The target is the sulfurtransferase complex subunit TusB from Motiliproteus. The site poses a mixed chemical problem: nonpolar side chains on its helices lie near acidic groups, and its strands and loops expose polar groups that are costly to bury without a partner. A binder must cover the nonpolar surface while satisfying the polar atoms around it. All structures and binding outcomes described here come from a predictive model and have not been measured.

Target sequence: MVLHTVNSSPTQSRCLEDCLQLIRPPAVLLLIEDGVYGATTAHQALLDQLPDEISCTVLQPDVDARGLRPLLSERFDLVDDNGFVELTMKCDRVQSWY

Starting binder sequence: SEEEKRELFYRLVLRLLRIFLDGLKRRDPRSAEIIERLISLARRLREERVSPEEAFEQIRRVARELPPEVRRKLERVMAKIMESVTGIRVEVN

This is the structural model for those sequences.
Amino acid sequence: MVLHTVNSSPTQSRCLEDCLQLIRPPAVLLLIEDGVYGATTAHQALLDQLPDEISCTVLQPDVDARGLRPLLSERFDLVDDNGFVELTMKCDRVQSWY
Amino acid sequence: SEEEKRELFYRLVLRLLRIFLDGLKRRDPRSAEIIERLISLARRLREERVSPEEAFEQIRRVARELPPEVRRKLERVMAKIMESVTGIRVEVN
């Protein structure tokens, strides 16, 4: 199982779009830092490309620092800092998109 | 670029170290003090633009002072960060 992390917003780079083209089950998507903007409803069209089997997560401290809670897509589950560590441990490999 | 890789490595490592610090402050103050030293070390290494490979080695030396369970978890997560950012696979116990 591969953990994919994206740390830039869809307006800063193509990292999320590129990740979505290559991500395959079993995998988890985790958005961190400015990547959390990708979890908002403004970018739902990109998210519609994902297979239902992919777990979509977003790092809660980074969401809260940017005030994005009311804008989050229902596709994403919030993950706290402990959850970030646990996901990294659970997955066999991490692929960073930056 | 190599600068982008180095900066990403340090941002993720410092986030990891703060997560460990926050989780240990009350339950294991001795380990928390060691983590604070690791944060100070990582900041200095970042300012000096030390490579991720050398930084990981220096961090591992100080991390040997941690209890084995804490050390193993920290090193495993750091090794995954290193491979993710640099492509270099690092074995840990």
């Amino acid at each position: 199982m591969v953990l994919h992390t994206v740390n830039s917003s869809p307006t800063q780079s193509r990292c999320l779009e590129d990740c979505l083209q290559l991500i395959r089950p079993p995998a988890v998507l985790l958005l961190i830092e400015d990547g959390v903007y990708g979890a908002t409803t403004a970018h739902q069209a990109l998210l519609d490309q994902l297979p239902d089997e992919i777990s979509c997560t977003v790092l809660q401290p980074d969401v809260d620092a940017r005030g994005l809670r009311p804008l989050l897509s229902e596709r994403f589950d919030l993950v706290d800092d402990n959850g970030f560590v646990e996901l990294t441990m659970k997955c066999d490999r991490v692929q960073s998109w930056y | 670029s190599e600068e982008e890789k180095r900066e990403l490595f340090y941002r993720l490592v410092l986030r990891l170290l703060r997560i460990f610090l926050d989780g240990l402050k009350r339950r294991d103050p001795r380990s928390a003090e060691i983590i604070e030293r690791l944060i100070s070390l990582a900041r200095r290494l970042r300012e000096e633009r030390v490579s991720p490979e050398e930084a990981f080695e220096q961090i591992r030396r100080v991390a040997r002072e941690l209890p084995p369970e804490v050390r193993r978890k920290l090193e495993r997560v750091m090794a995954k960060i290193m491979e993710s950012v640099t492509g270099i696979r690092v074995e840990v116990n």

The binder, a 93-residue miniprotein, meets the target with its first and fourth helices. Each variant is made from, and compared with, the best design so far, called the incumbent.

## Variant 1: positions 15 and 73

Substituting Arg15 to Glu and Lys73 to Val makes the binder far less likely to bind, by the model, which finds no reliable complex. In the incumbent, Arg15 on helix 1 lies against target Leu59 and Phe84 and forms a salt bridge with Asp62. Lys73 on helix 4 pairs with target Glu86 and touches Met89. Glutamate would probably repel Asp62, and valine cannot form a salt bridge, so either substitution could be responsible.

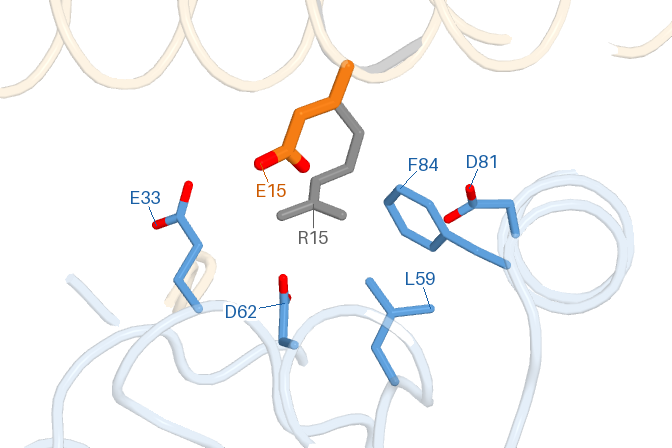
Arg15 to Glu, laid onto the earlier pose near target Leu59, Asp62 and Phe84, with the old side chain gray, the new one orange and target residues blue. In every panel, a dashed line is a polar contact in that particular model; the text goes by what most predictions agree on, which may be fewer bonds.

## Variant 2: positions 8 and 16

With Leu8 to His and Leu16 to Phe, both on helix 1, predicted affinity rises. Leu8 only packs against target Tyr98, whereas histidine keeps that contact and also touches and hydrogen-bonds to Ser96. Leu16 scarcely reaches target Val85, while the larger phenylalanine covers Phe84, Val85 and Thr88.

Both gains plausibly help, although their shares cannot be separated. They come despite the loss of Arg15's packing and of a hydrogen bond from the backbone of binder Val85 to target Tyr98. This variant becomes the incumbent.

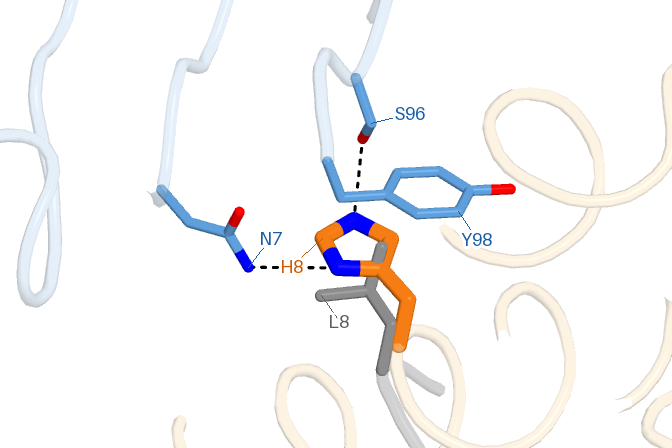
Leu8 to His, with target Asn7, Ser96 and Tyr98.

## Variant 3: positions 11 and 80

The combination of Arg11 to Lys and Lys80 to Met is predicted to be severely damaging, and no dependable binding arrangement emerges. Arg11 forms a salt bridge with target Glu33. Lys80, on helix 4, donates hydrogen bonds to the backbone of target Thr88, Met89 and Cys91, where a helix ends. Methionine cannot supply these bonds, and lysine at 11 keeps the charge but has less reach than arginine. Either could matter.

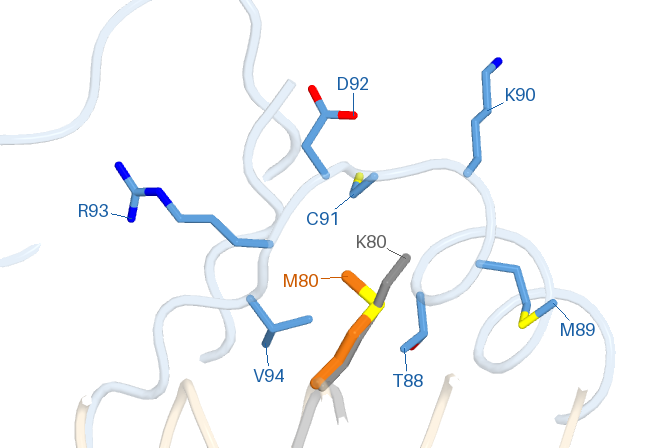
Lys80 to Met, with target Thr88, Met89 and Cys91.

## Variant 4: positions 5 and 8

Lys5 to Ser with His8 to Tyr is computed to be highly unfavorable, leaving the binder without a convincing placement. Lys5 only grazes target Tyr98 in the incumbent, so suspicion falls more on position 8, where a longer ring may be unable to reproduce histidine's hydrogen bond to Ser96.

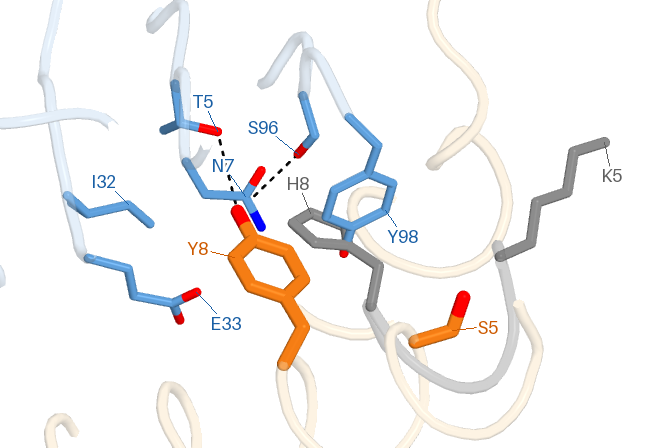
His8 to Tyr and Lys5 to Ser, with target Asn7, Ser96 and Tyr98.

## Variant 5: position 8

On its own, His8 to Arg sends predicted affinity sharply down, and the model cannot settle on a complex. Arginine can donate hydrogen bonds, but it is long, flexible and charged. It probably fits poorly where the compact histidine ring rests against target Ser96 and Tyr98.

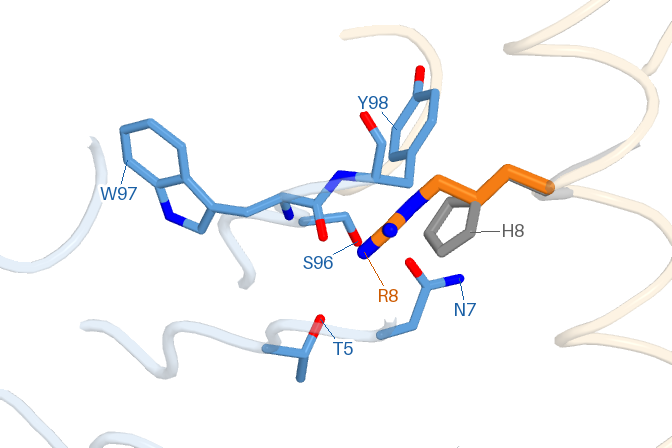
His8 to Arg, superimposed on the earlier pose beside target Asn7, Ser96 and Tyr98.

## Variant 6: position 84

Predicted affinity is far lower after Ser84 to Phe, with no trustworthy complex to inspect. This binder serine, on helix 4, sits against target Val94 and hydrogen-bonds to Ser96. Phenylalanine removes the hydroxyl and probably crowds the target's strand.

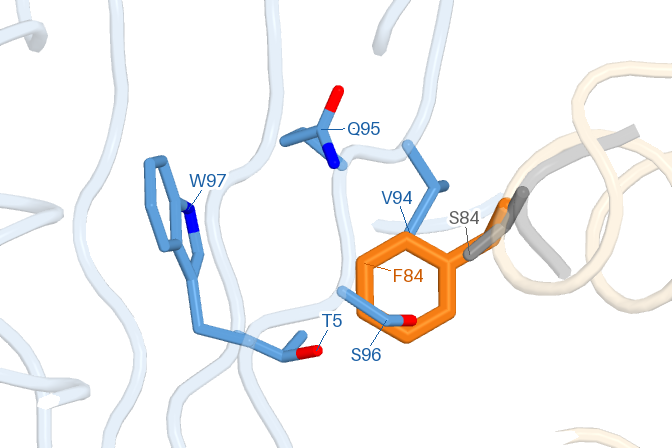
Binder Ser84 to Phe, placed on the earlier pose near target Val94, Gln95 and Ser96.

## Variant 7: position 84

Ser84 to Ala is also predicted to be very damaging. Alanine has no hydrogen bond to target Ser96 and only brushes Val94. The binder shifts, and His8 stops packing against Ser96. Since a smaller residue fares badly too, crowding cannot be the whole explanation at this position: the hydroxyl itself appears to help hold the binder in register.

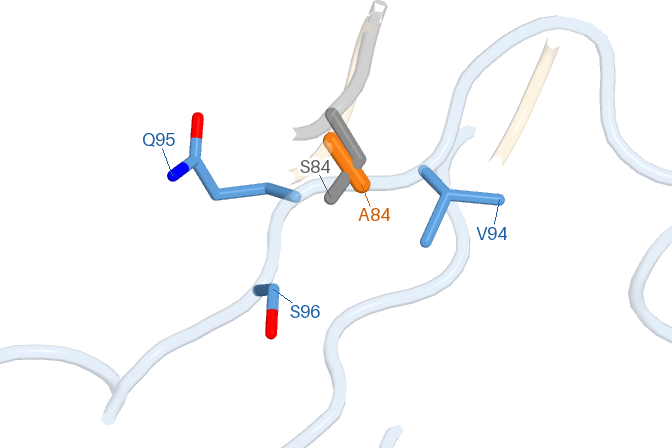
Ser84 to Ala, with target Val94, Gln95 and Ser96.

## Variant 8: positions 5 and 8

Pairing Lys5 to Gln with His8 to Arg leaves the design much less likely to bind, by the model, and its placement is uncertain. Arginine at 8 has this effect alone. Exchanging the lysine at the edge of target Tyr98 for a neutral residue does not rescue it.

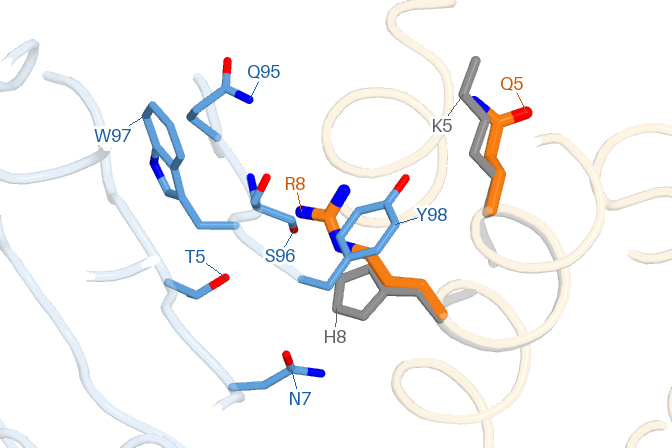
His8 to Arg and Lys5 to Gln, overlaid on the earlier pose near target Ser96 and Tyr98.

## Variant 9: position 4

Glu4 to Arg is computed to be strongly favorable. Glutamate, near the start of helix 1, hardly meets target Tyr98, whereas arginine packs against it and hydrogen-bonds to its backbone. Tyr98 ends the target chain, so a positive side chain may also suit the terminal carboxylate better than a negative one. Arg4 is carried forward in the new incumbent.

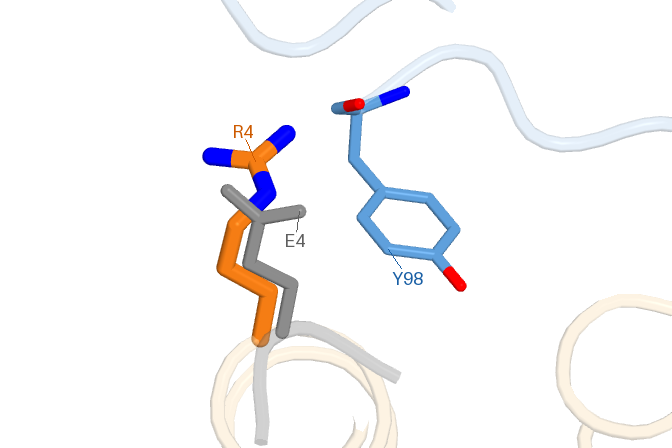
Glu4 to Arg, with target Tyr98.

## Variant 10: position 83

Glu83 to Met is predicted to be tolerated, with essentially no change. The glutamate on helix 4 only skims target Arg93, and methionine finds no lasting contact. Binder Ser84 gains a hydrogen bond to the backbone of target Val94, but without evident benefit, and the incumbent stays.

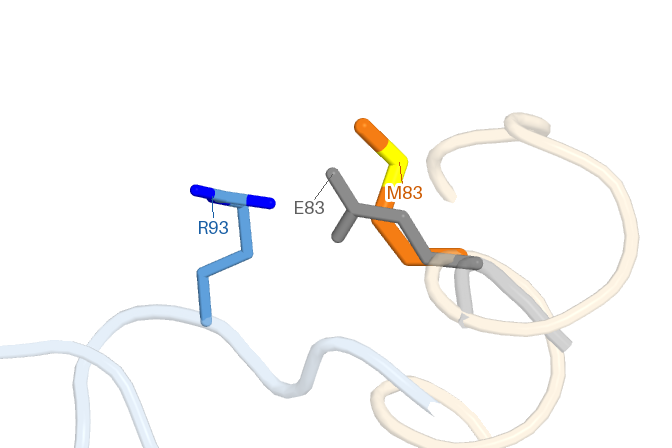
Glu83 to Met, with target Arg93.

## Variant 11: positions 77 and 83

When Val77 to Thr accompanies Glu83 to Leu, predicted affinity falls steeply. Val77 on helix 4 packs against target Met89, but threonine makes only glancing contact with Thr88 and Met89. Leu83 has no stable partner. New hydrogen bonds from binder Ser84 to target Val94 and from binder Val85 to target Tyr98 do not compensate. As position 83 accepts methionine, the likelier cause is a polar group weakening the nonpolar contact at 77.

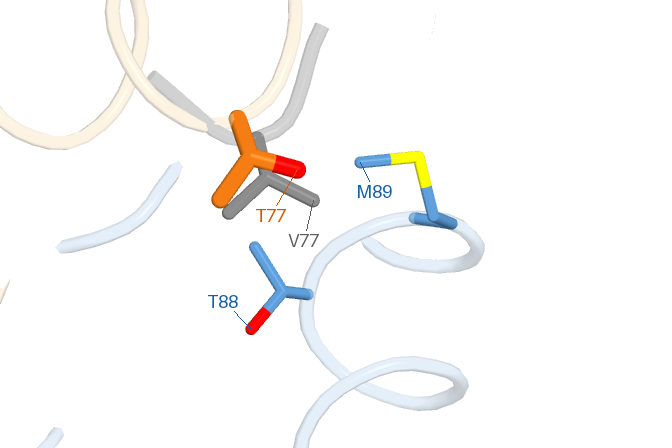
Val77 to Thr, with target Thr88 and Met89.

## Variant 12: positions 8 and 84

His8 to Leu together with Ser84 to Leu is computed to be very unfavorable and yields no credible complex. In the incumbent, His8 hydrogen-bonds to target Asn7 and Ser96, and Ser84 also bonds to Ser96. Leucines can make none of these bonds. The starting design docks with Leu8, which suggests that position 84 contributes to the collapse.

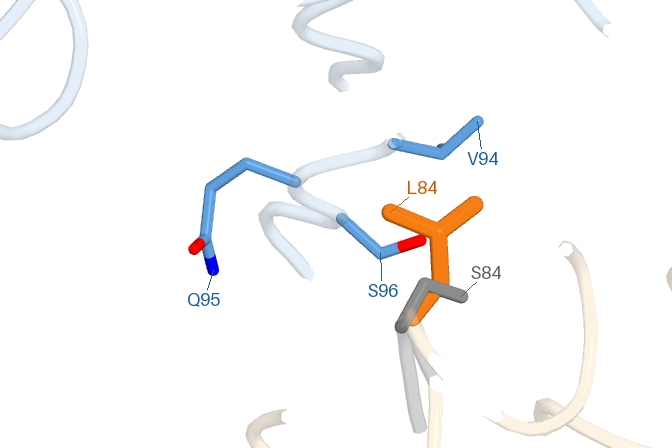
Ser84 to Leu, set on the earlier pose beside target Val94, Gln95 and Ser96.

## Variant 13: positions 8 and 83

A binder carrying His8 to Met and Glu83 to Trp is far less likely to bind, by the model, and has no well-defined docking position. Methionine gives up histidine's hydrogen bonds to target Asn7 and Ser96. Tryptophan adds considerable bulk near target Arg93, so the loss cannot be assigned to position 8 alone.

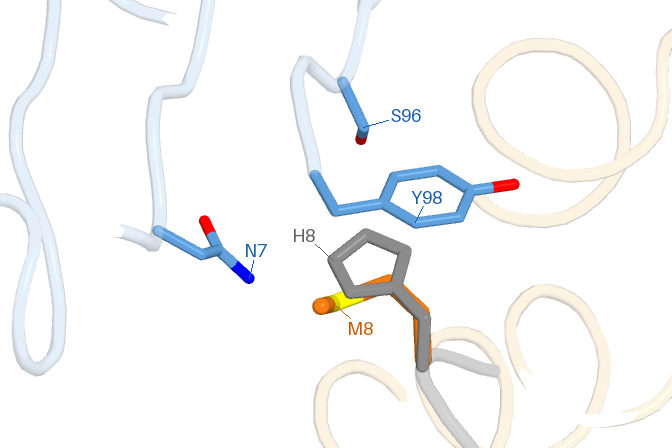
His8 to Met, with target Asn7, Ser96 and Tyr98.

## Variant 14: position 5

Predicted affinity is lower with Lys5 to Tyr. The new ring packs against target Tyr98, which lysine barely reaches, and binder Arg76 gains contact with target Met89. These contacts do not explain the decline, and they show that added packing need not improve a prediction.

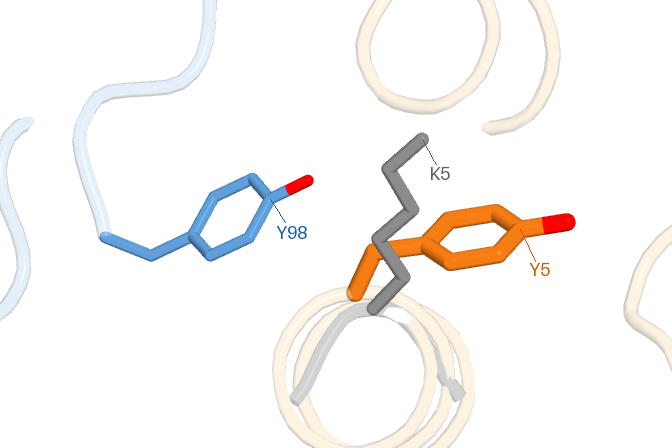
Lys5 to Tyr, with target Tyr98.

## Variant 15: position 4

Arg4 to Ala is predicted to be damaging. The short methyl group scarcely touches target Tyr98, and both arginine's packing and its hydrogen bond to the backbone disappear. Arginine's advantage therefore seems to go beyond simply removing the original glutamate.

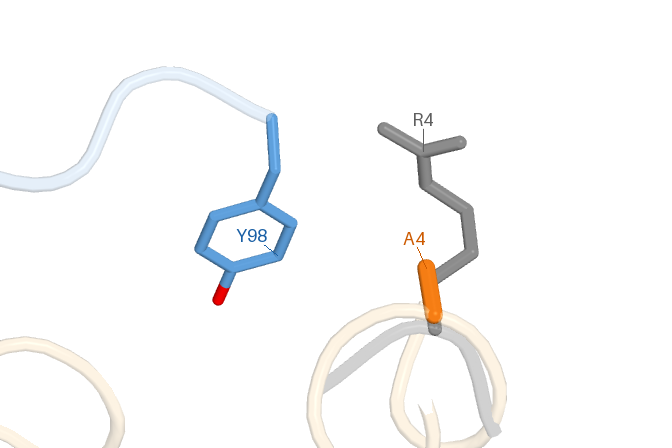
Arg4 to Ala, with target Tyr98.

## Variant 16: positions 5 and 77

Lys5 to Gly combined with Val77 to Ile is predicted to be advantageous. Glycine, like lysine, has little contact with target Tyr98. Isoleucine, one carbon larger than valine, reaches target Thr88 as well as Met89. On helix 1, Leu12 now packs against target Phe84 and Arg15 regains Leu59 and Phe84, although Phe16 loses Thr88.

Better filling of the nonpolar patch is a plausible cause, but neither substitution is tested alone. Both pass into the new incumbent.

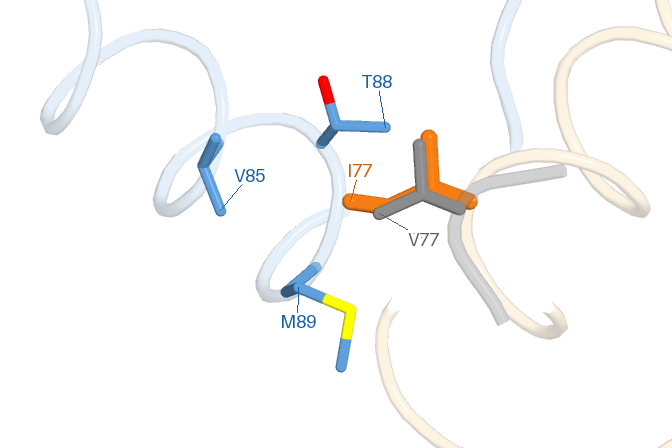
Val77 to Ile, with target Val85, Thr88 and Met89.

## Variant 17: positions 4 and 19

With Arg4 to Leu and Ile19 to Asn, predicted affinity falls a long way. Leucine still packs against target Tyr98 but loses the hydrogen bond to its backbone. On helix 1, Asn19 keeps contact with target Asp81 and gains a hydrogen bond to Asn82, yet gives up isoleucine's packing on Val85. The backbone of binder Val85 also bonds to target Tyr98. The new bonds apparently cannot offset the losses, and either substitution may contribute.

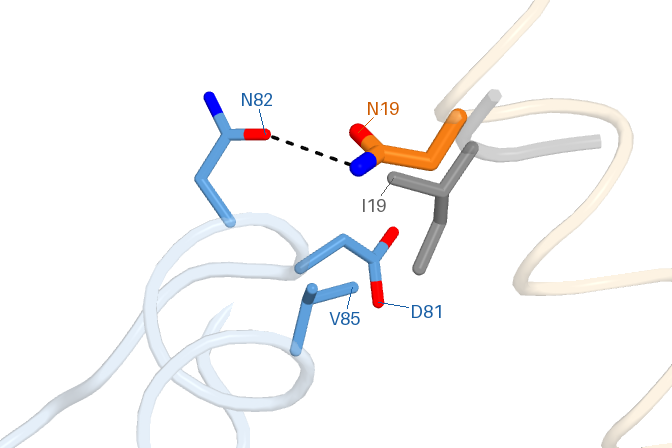
Ile19 to Asn, with target Asp81, Asn82 and Val85.

## What the target asks of a binder

The best design overall is variant 16, which carries Arg4, Gly5, His8, Phe16 and Ile77. Its predicted affinity is far higher than that of the starting design, and its interface is modelled with confidence.

Final binder sequence: SEERGREHFYRLVLRFLRIFLDGLKRRDPRSAEIIERLISLARRLREERVSPEEAFEQIRRVARELPPEVRRKLERIMAKIMESVTGIRVEVN

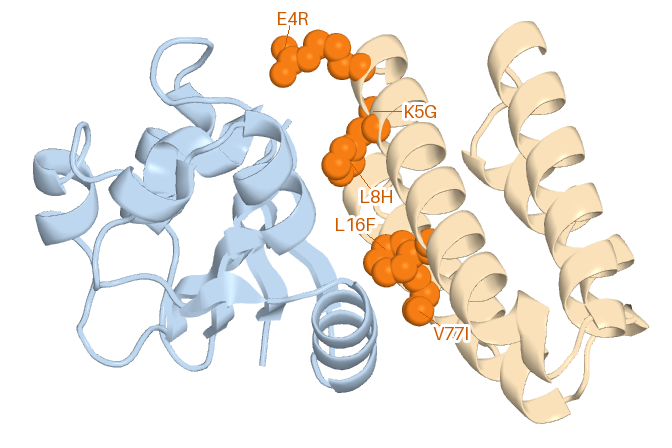
The final complex, with the target pale blue, the binder pale orange and side chains that differ from the start shown as orange spheres.

The predictions favor precisely placed polar side chains around the end of the target chain: binder Arg4 for Tyr98, the compact His8 for Asn7 and Ser96, and the small hydroxyl of Ser84 for Ser96. These positions have the most direct support, from single substitutions.

Over target Phe84, Val85, Thr88 and Met89, the favored design lays a nonpolar surface made of Leu12, Phe16, Ile19, Phe20 and Ile77. Around it, binder Arg11 and Arg15 pair with target Glu33 and Asp62, and Lys80 bonds to the backbone at the end of the target helix. The evidence here comes from paired substitutions and modelled contacts, so it is less specific.

The predictions argue against replacing Arg4, His8 or Ser84, and against tyrosine at position 5. More tentatively, they discourage polar residues at 19 or 77 and the loss of positive charges that face the target. Position 83 contributes little contact, and making it nonpolar brings no predicted gain.